The target is a DUF3168 domain-containing protein from Streptosporangiaceae.

Target sequence: MIPDPEKAIIAALHHYMPELLTQAGSRVYSQAPEDWDKQNFLVVRATPGGASRQPHLYSTCYFEIESFASSRGEASRLARQSGVAMEKAARENFRYIDGPEMGYLFRFREVNAPSRIYDGLSSKHGDTYMFQGTYQISTRPLR

Starting minibinder: MEAALLAAREGLDRPQRRKLRRAYRRVRRQGERNGLPPERIEYYAGLFLRAMVREFREEAAAR

Here is the predicted structure of the unmutated complex.
Amino acid sequence: MIPDPEKAIIAALHHYMPELLTQAGSRVYSQAPEDWDKQNFLVVRATPGGASRQPHLYSTCYFEIESFASSRGEASRLARQSGVAMEKAARENFRYIDGPEMGYLFRFREVNAPSRIYDGLSSKHGDTYMFQGTYQISTRPLR
Amino acid sequence: MEAALLAAREGLDRPQRRKLRRAYRRVRRQGERNGLPPERIEYYAGLFLRAMVREFREEAAAR
């Protein structure tokens, strides 16, 4: 069974950016957490409209990585590192296995390089910065 | 598209509501300028405004 691409992408980010795993848990999410103002983190959003022309052979998805930090430089750095991590995951055919969901990542493309979306939104509790990169990746079943 | 603002402002005084409105406009303006869809802007606006409301309540409790 071809894996859920969003789960596979999140797992790849953990593997290639291990600093995102902490004693408190993971800092890679599918939705921004309520404590967004107290941590640096990533949000992954896969776009279902990237369906494969050969869905029984592989799946292709577009996805976004939103990188949040309390400084512009750190948000930009996380965004750039996350893109590099996903390129490496595809190049090394990162394998994702979650029960019957077994596959690997391949064919990475940067659709849009990380760009600044939010540039210091809160001045009273500190600032929030967010960069967004947009990418494409394919997933193939191990069987 | 002011659902996050309307939900957050309940029970606040006029100066607090004014601060929330300004913050909401900032989140909306930057998100729109940089191409975020309206529903995502409302989601992030909700996060930011709820943090402001928590601060207002903490300030009130500290008095």
């Amino acid at each position: 069974m071809i894996p859920d691409p969003e789960k596979a992408i999140i797992a790849a980010l953990h593997h290639y950016m291990p600093e995102l795993l902490t004693q408190a848990g993971s800092r890679v999410y599918s939705q921004a957490p309520e404590d967004w103002d107290k941590q640096n983190f990533l949000v992954v959003r896969a776009t279902p409209g990237g369906a494969s022309r050969q869905p029984h052979l592989y799946s292709t998805c577009y996805f976004e990585i939103e990188s949040f930090a309390s400084s512009r430089g750190e948000a930009s750095r996380l965004a750039r590192q996350s893109g590099v991590a996903m390129e490496k995951a595809a190049r090394e055919n990162f394998r994702y296995i979650d029960g019957p969901e077994m596959g690997y990542l391949f064919r990475f493309r940067e659709v849009n390089a990380p760009s600044r979306i939010y540039d210091g939104l809160s001045s009273k509790h500190g600032d929030t910065y967010m960069f967004q990169g947009t990418y494409q990746i394919s997933t193939r079943p191990l069987r | 598209m002011e659902a996050a603002l309307l939900a957050a402002r309940e029970g606040l005084d006029r100066p607090q509501r004014r601060k929330l409105r300004r913050a909401y406009r900032r989140v909306r303006r930057q998100g729109e300028r940089n191409g975020l869809p309206p529903e995502r802007i409302e989601y992030y606006a909700g996060l930011f405004l709820r943090a402001m409301v928590r601060e207002f309540r903490e300030e009130a409790a500290a008095r």

Every structure and outcome here is a computed prediction, not a laboratory measurement.

## Variant 1: E55D

Which way does the binder swap E55D shift affinity? Upward, by prediction.

In helix 3, E55 rests against target K124. The shorter aspartate keeps that contact and adds a hydrogen bond to target H125, while binder F48 gains packing with target S122 and S123. These gains may outweigh the like charge of nearby target D37. This variant becomes the parent, the design that further swaps build on.

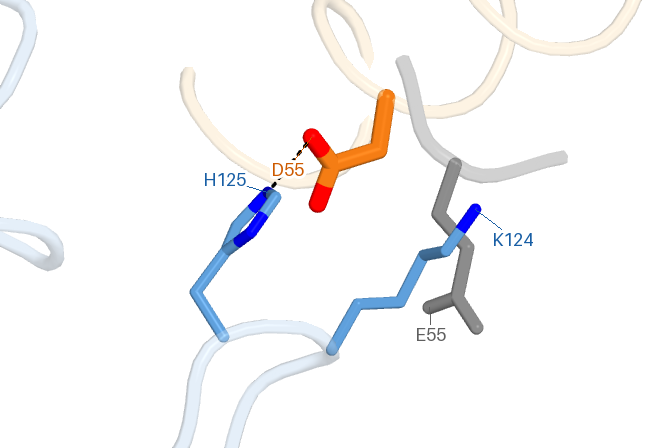
E55D is shown with the old side chain gray, the new one orange, and target K124 and H125 blue. The close-ups each come from a single predicted structure, whose polar contacts are dashed; a bond that most other predictions lack is treated as absent in the text.

## Variant 2: N34Q and L36R

Judge N34Q with L36R: does binding drop? Yes, predicted binding drops sharply.

N34, in helix 2, hydrogen-bonds to the backbone of target I117, whereas the longer glutamine only grazes that strand. In the binder's adjoining loop, R36 keeps leucine's packing against target I117 and Y118 and adds a hydrogen bond to Q132. Binder Q30 also loses its bond to the target D119 backbone. A looser hold on the strand may be the cause, but neither swap is isolated.

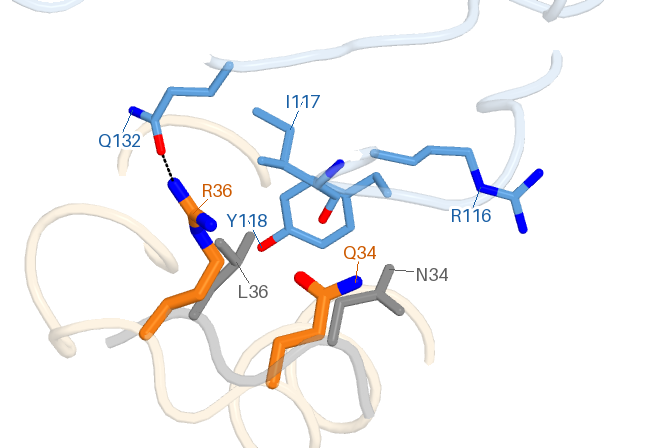
N34Q and L36R appear beside target R116, I117, Y118 and Q132.

## Variant 3: L36V and R54N

Does the variant with L36V and R54N lose affinity? Yes, a large loss is predicted.

The parent's L36 lies against target I117 and Y118. Its R54, in helix 3, forms a salt bridge with target D37 and a hydrogen bond to the E34 backbone. Both replacements are shorter and may not reach these partners, though the variant cannot be placed reliably on the target.

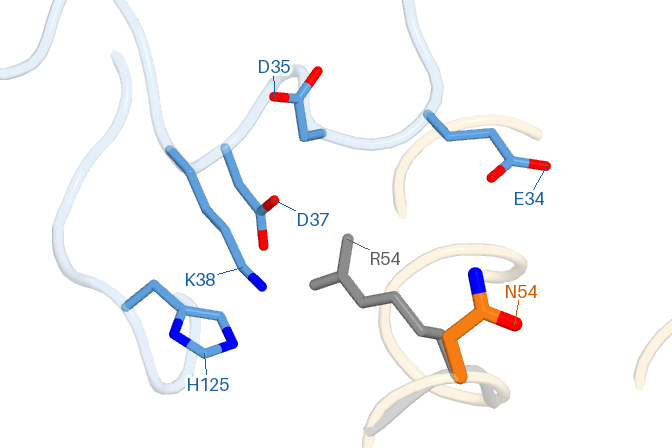
R54N is laid onto the parent's pose near target E34, D37 and K38.

## Variant 4: F48M

How does F48M rate as a change to binding? Neutral, according to the prediction.

In helix 3, F48 presses against target W36, S122 and S123. Methionine only brushes W36, L121 and S122, which suggests that the ring's packing is dispensable here. The parent keeps F48.

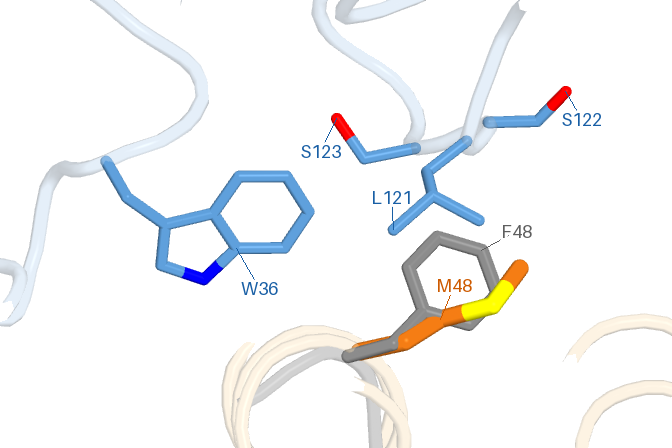
F48M is shown with target W36, L121, S122 and S123.

## Variant 5: L36A and R54L

In which direction do L36A and R54L move affinity? Predicted affinity falls steeply.

Alanine removes most of the side chain that covers target I117 and Y118, and leucine has no charge to pair with target D37. Either loss could matter, but no dependable bound structure emerges to reveal the new contacts.

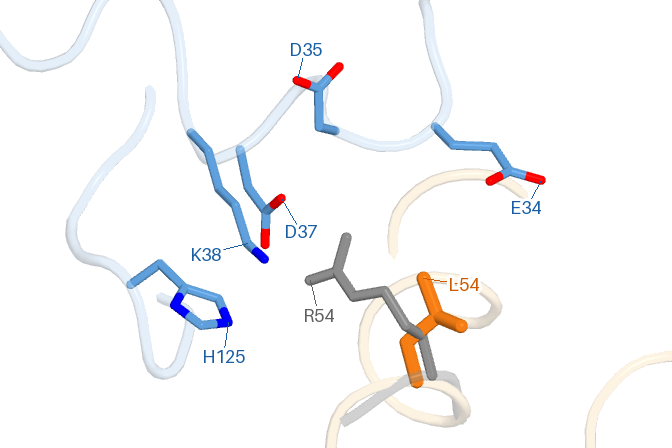
R54L is overlaid on the parent's pose beside target E34, D37 and K38.

## Variant 6: R40H and Y43R

Judge R40H with Y43R: does binding weaken? Yes, it is predicted to weaken greatly.

In helix 3, R40 forms salt bridges with target E64 and E66 and a hydrogen bond to Q132, while binder Y43 just skims target A32. The variant's placement is uncertain. A short, mostly uncharged histidine probably serves those acids poorly, although Y43R may share the blame.

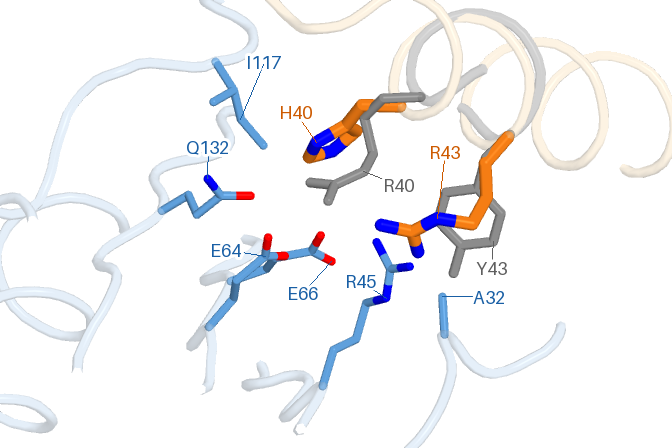
R40H and Y43R are laid onto the parent's pose near target A32, E64, E66 and Q132.

## Variant 7: L47F

Does L47F cost affinity? Yes, the computed loss is large.

At this helix 3 position, both side chains contact target A32, W36 and F68, and the backbone hydrogen bond to W36 survives. Only binder F48's contact with target S123 disappears. The contacts do not explain so large a drop; the rigid ring may fit less comfortably.

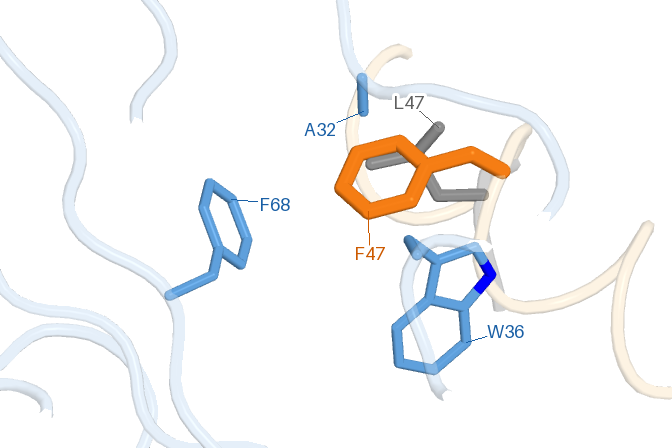
L47F appears among target A32, W36 and F68.

## Variant 8: V27F

How would you rate V27F for binding? Very harmful, by prediction.

V27, in helix 2, nestles against target Y118 and L121 and makes a backbone hydrogen bond to Y118. With phenylalanine, no reliable complex is modelled. The ring plausibly needs more room than this close approach allows.

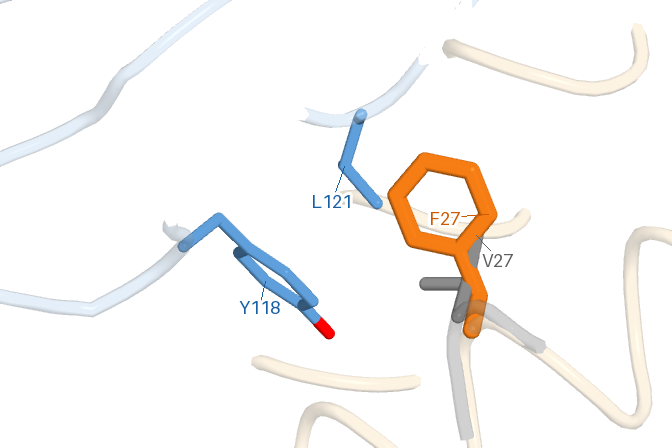
V27F is superimposed on the parent's pose beside target Y118 and L121.

## Variant 9: R40Y

Which way does R40Y shift affinity? Far downward, in the prediction.

Tyrosine cannot reproduce arginine's salt bridges with target E64 and E66, and the variant finds no well-defined position. Because this swap comes alone, it shows that R40 matters, probably through the reach and positive charge that histidine also lacks.

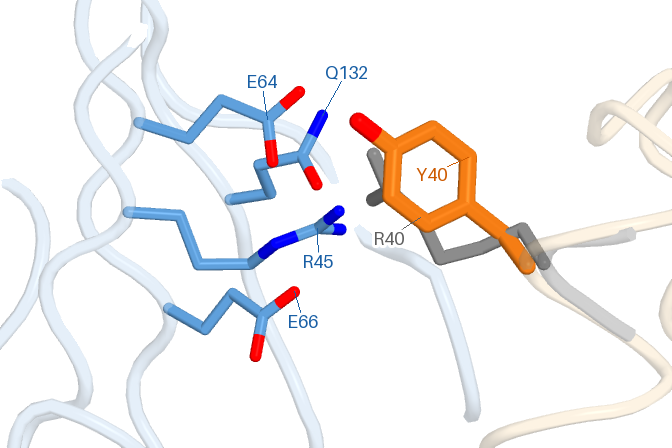
R40Y is laid onto the parent's pose near target R45, E64, E66 and Q132.

## Variant 10: Y44F and A51V

Judge Y44F with A51V: does binding drop? No, predicted binding climbs.

Both sit in helix 3. Without the hydroxyl, F44 gives up the hydrogen bond and packing with target E66 but stays against I117, Y118 and M130. V51 keeps alanine's contact with target W36 and also reaches D37. Binder R40 loses its salt bridge to target E64. Better nonpolar packing may outweigh the polar losses, though neither swap can be credited alone. Both join E55D in the parent.

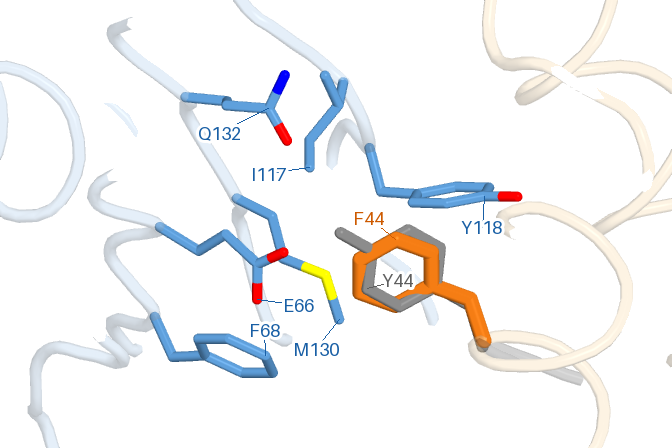
Y44F is shown with target E66, I117, Y118 and M130.

## Variant 11: A7R

Does A7R lose affinity? No, predicted affinity is about the same.

Neither alanine nor arginine at this helix 1 position makes a lasting contact with the target, which probably explains the indifference. The swap is not kept.

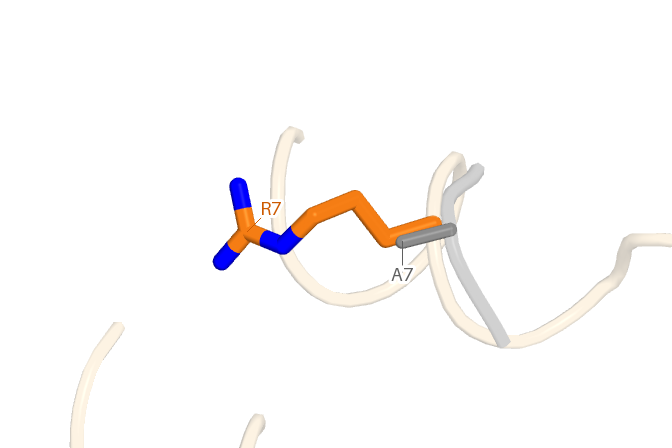
A7R is shown with no target residue near enough to draw.

## Variant 12: F48R

How does F48R rate for binding? It is predicted to be severely harmful.

In this parent, F48 touches target W36, L121 and M130. Arginine trades these for packing and a hydrogen bond with target S122, the bond going to its backbone. Binder N34 and L36 also lose hold of target I117. A charged group seems ill suited to this hydrophobic patch.

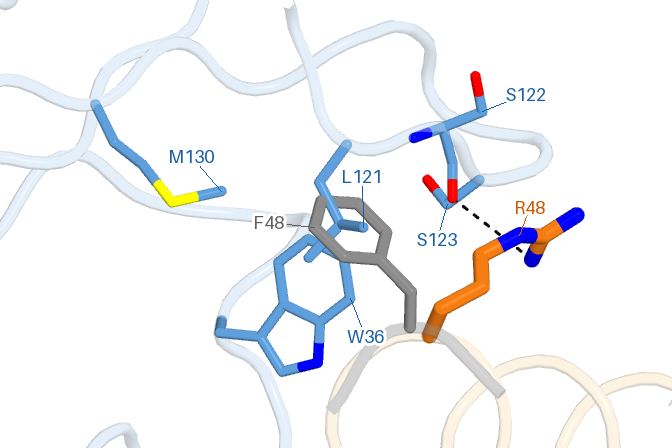
F48R appears near target W36, L121, S122 and M130.

## Variant 13: N34K and F48L

Where do N34K and F48L send affinity? Downward, as computed.

Lysine loses asparagine's hydrogen bond to the target I117 backbone and brings a positive charge near target R116. Leucine makes only glancing contact with target W36 and S122, in place of the ring's hydrophobic packing. The lost bond, repulsion or thinner packing could each contribute.

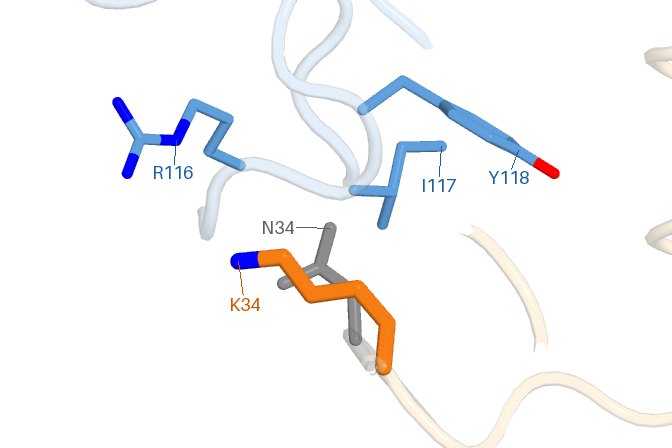
N34K is shown beside target R116, I117 and Y118.

## Variant 14: I41V and R54H

Judge I41V with R54H: does binding fall? Yes, a steep fall is predicted.

I41, in helix 3, scarcely meets target Y118, whereas binder R54 pairs with target D37. Losing that salt bridge is the likelier cause, but the swaps come together and the modelled complex is too uncertain to tell.

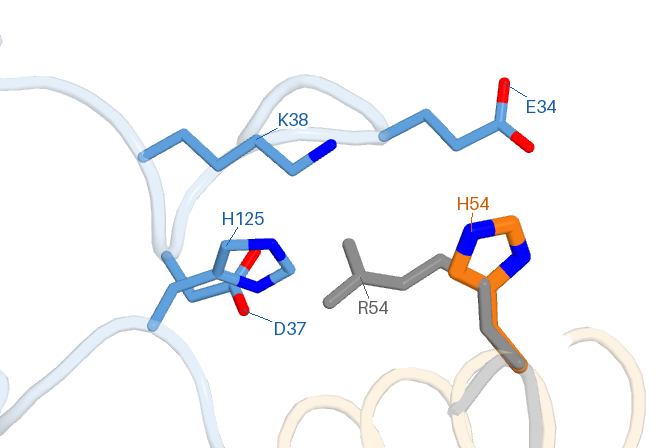
R54H is overlaid on the parent's pose near target E34, D37, K38 and H125.

## Variant 15: N34H

Does N34H give up affinity? Yes, a loss is expected.

Histidine still touches target I117, but its hydrogen bond moves from that residue's backbone to that of R116. Binder F44 also exchanges its contact with target I117 for one with E66. Together with the glutamine and lysine variants, this suggests that asparagine's geometry particularly suits the strand.

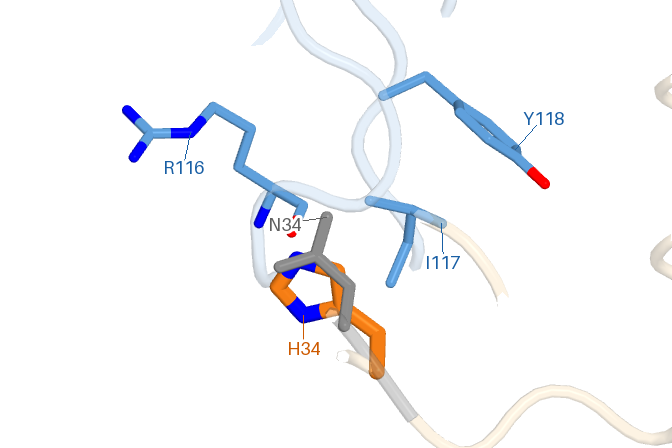
N34H appears alongside target R116, I117 and Y118.

## Variant 16: E58M

How would you rate E58M for binding? Harmful, the prediction says.

E58, in helix 3, lightly touches target K124, and methionine makes no stable contact. So faint a contact explains little, although attraction between opposite charges may help even without close packing.

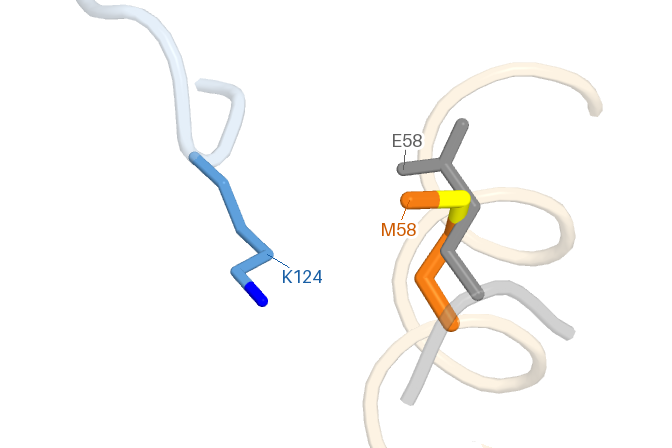
E58M is shown near target K124.

## Variant 17: F48M

Which way does F48M shift affinity in the parent carrying Y44F and A51V? Upward; predicted affinity rises.

F48 contacts target W36, L121 and M130, while methionine retains only W36, so the contacts do not explain the gain. The same swap is neutral in variant 4, suggesting that flexible methionine fits better alongside binder F44 and V51. It is kept.

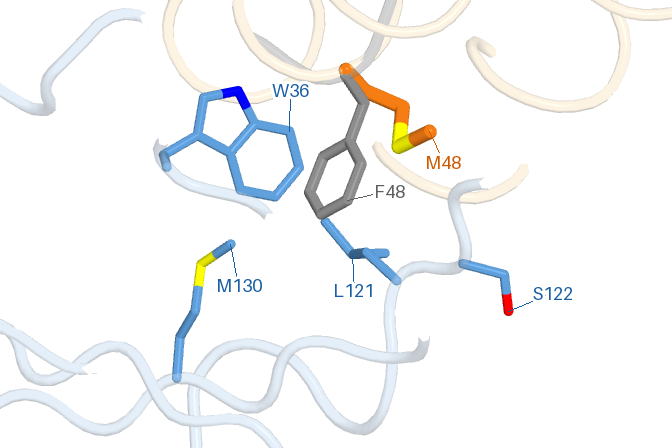
F48M appears with target W36, L121, S122 and M130.

## What the target favors

The best design carries Y44F, F48M, A51V and E55D. Its interface is modelled with confidence, and it is predicted to bind far better than the start.

Final sequence: MEAALLAAREGLDRPQRRKLRRAYRRVRRQGERNGLPPERIEYFAGLMLRVMVRDFREEAAAR

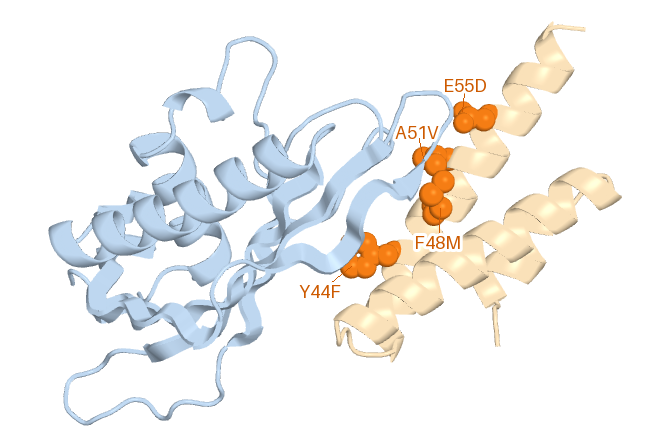
The final complex shows the target in pale blue and the binder in pale orange, with side chains changed from the start as orange spheres.

Along the target strand from I117 to L121, the predictions favor a binder with compact V27, hydrophobic L36, and Q30 and N34 hydrogen-bonding to the target backbone. In helix 3 they favor a nonpolar face: F44 against target I117, Y118 and M130, and L47, M48 and V51 around target W36. Complementary charges flank that face, with binder R40 pairing with target E66, binder R54 with target D37, and binder D55 and E58 beside target K124.

The predictions disfavor phenylalanine at binder positions 27 and 47, arginine at 48, histidine at 34, and removing the charge at 40 or 58. Every variant replacing L36 or R54 also fares far worse, though always with a second swap. Finally, a neutral swap can be worth retrying once its neighbors have changed.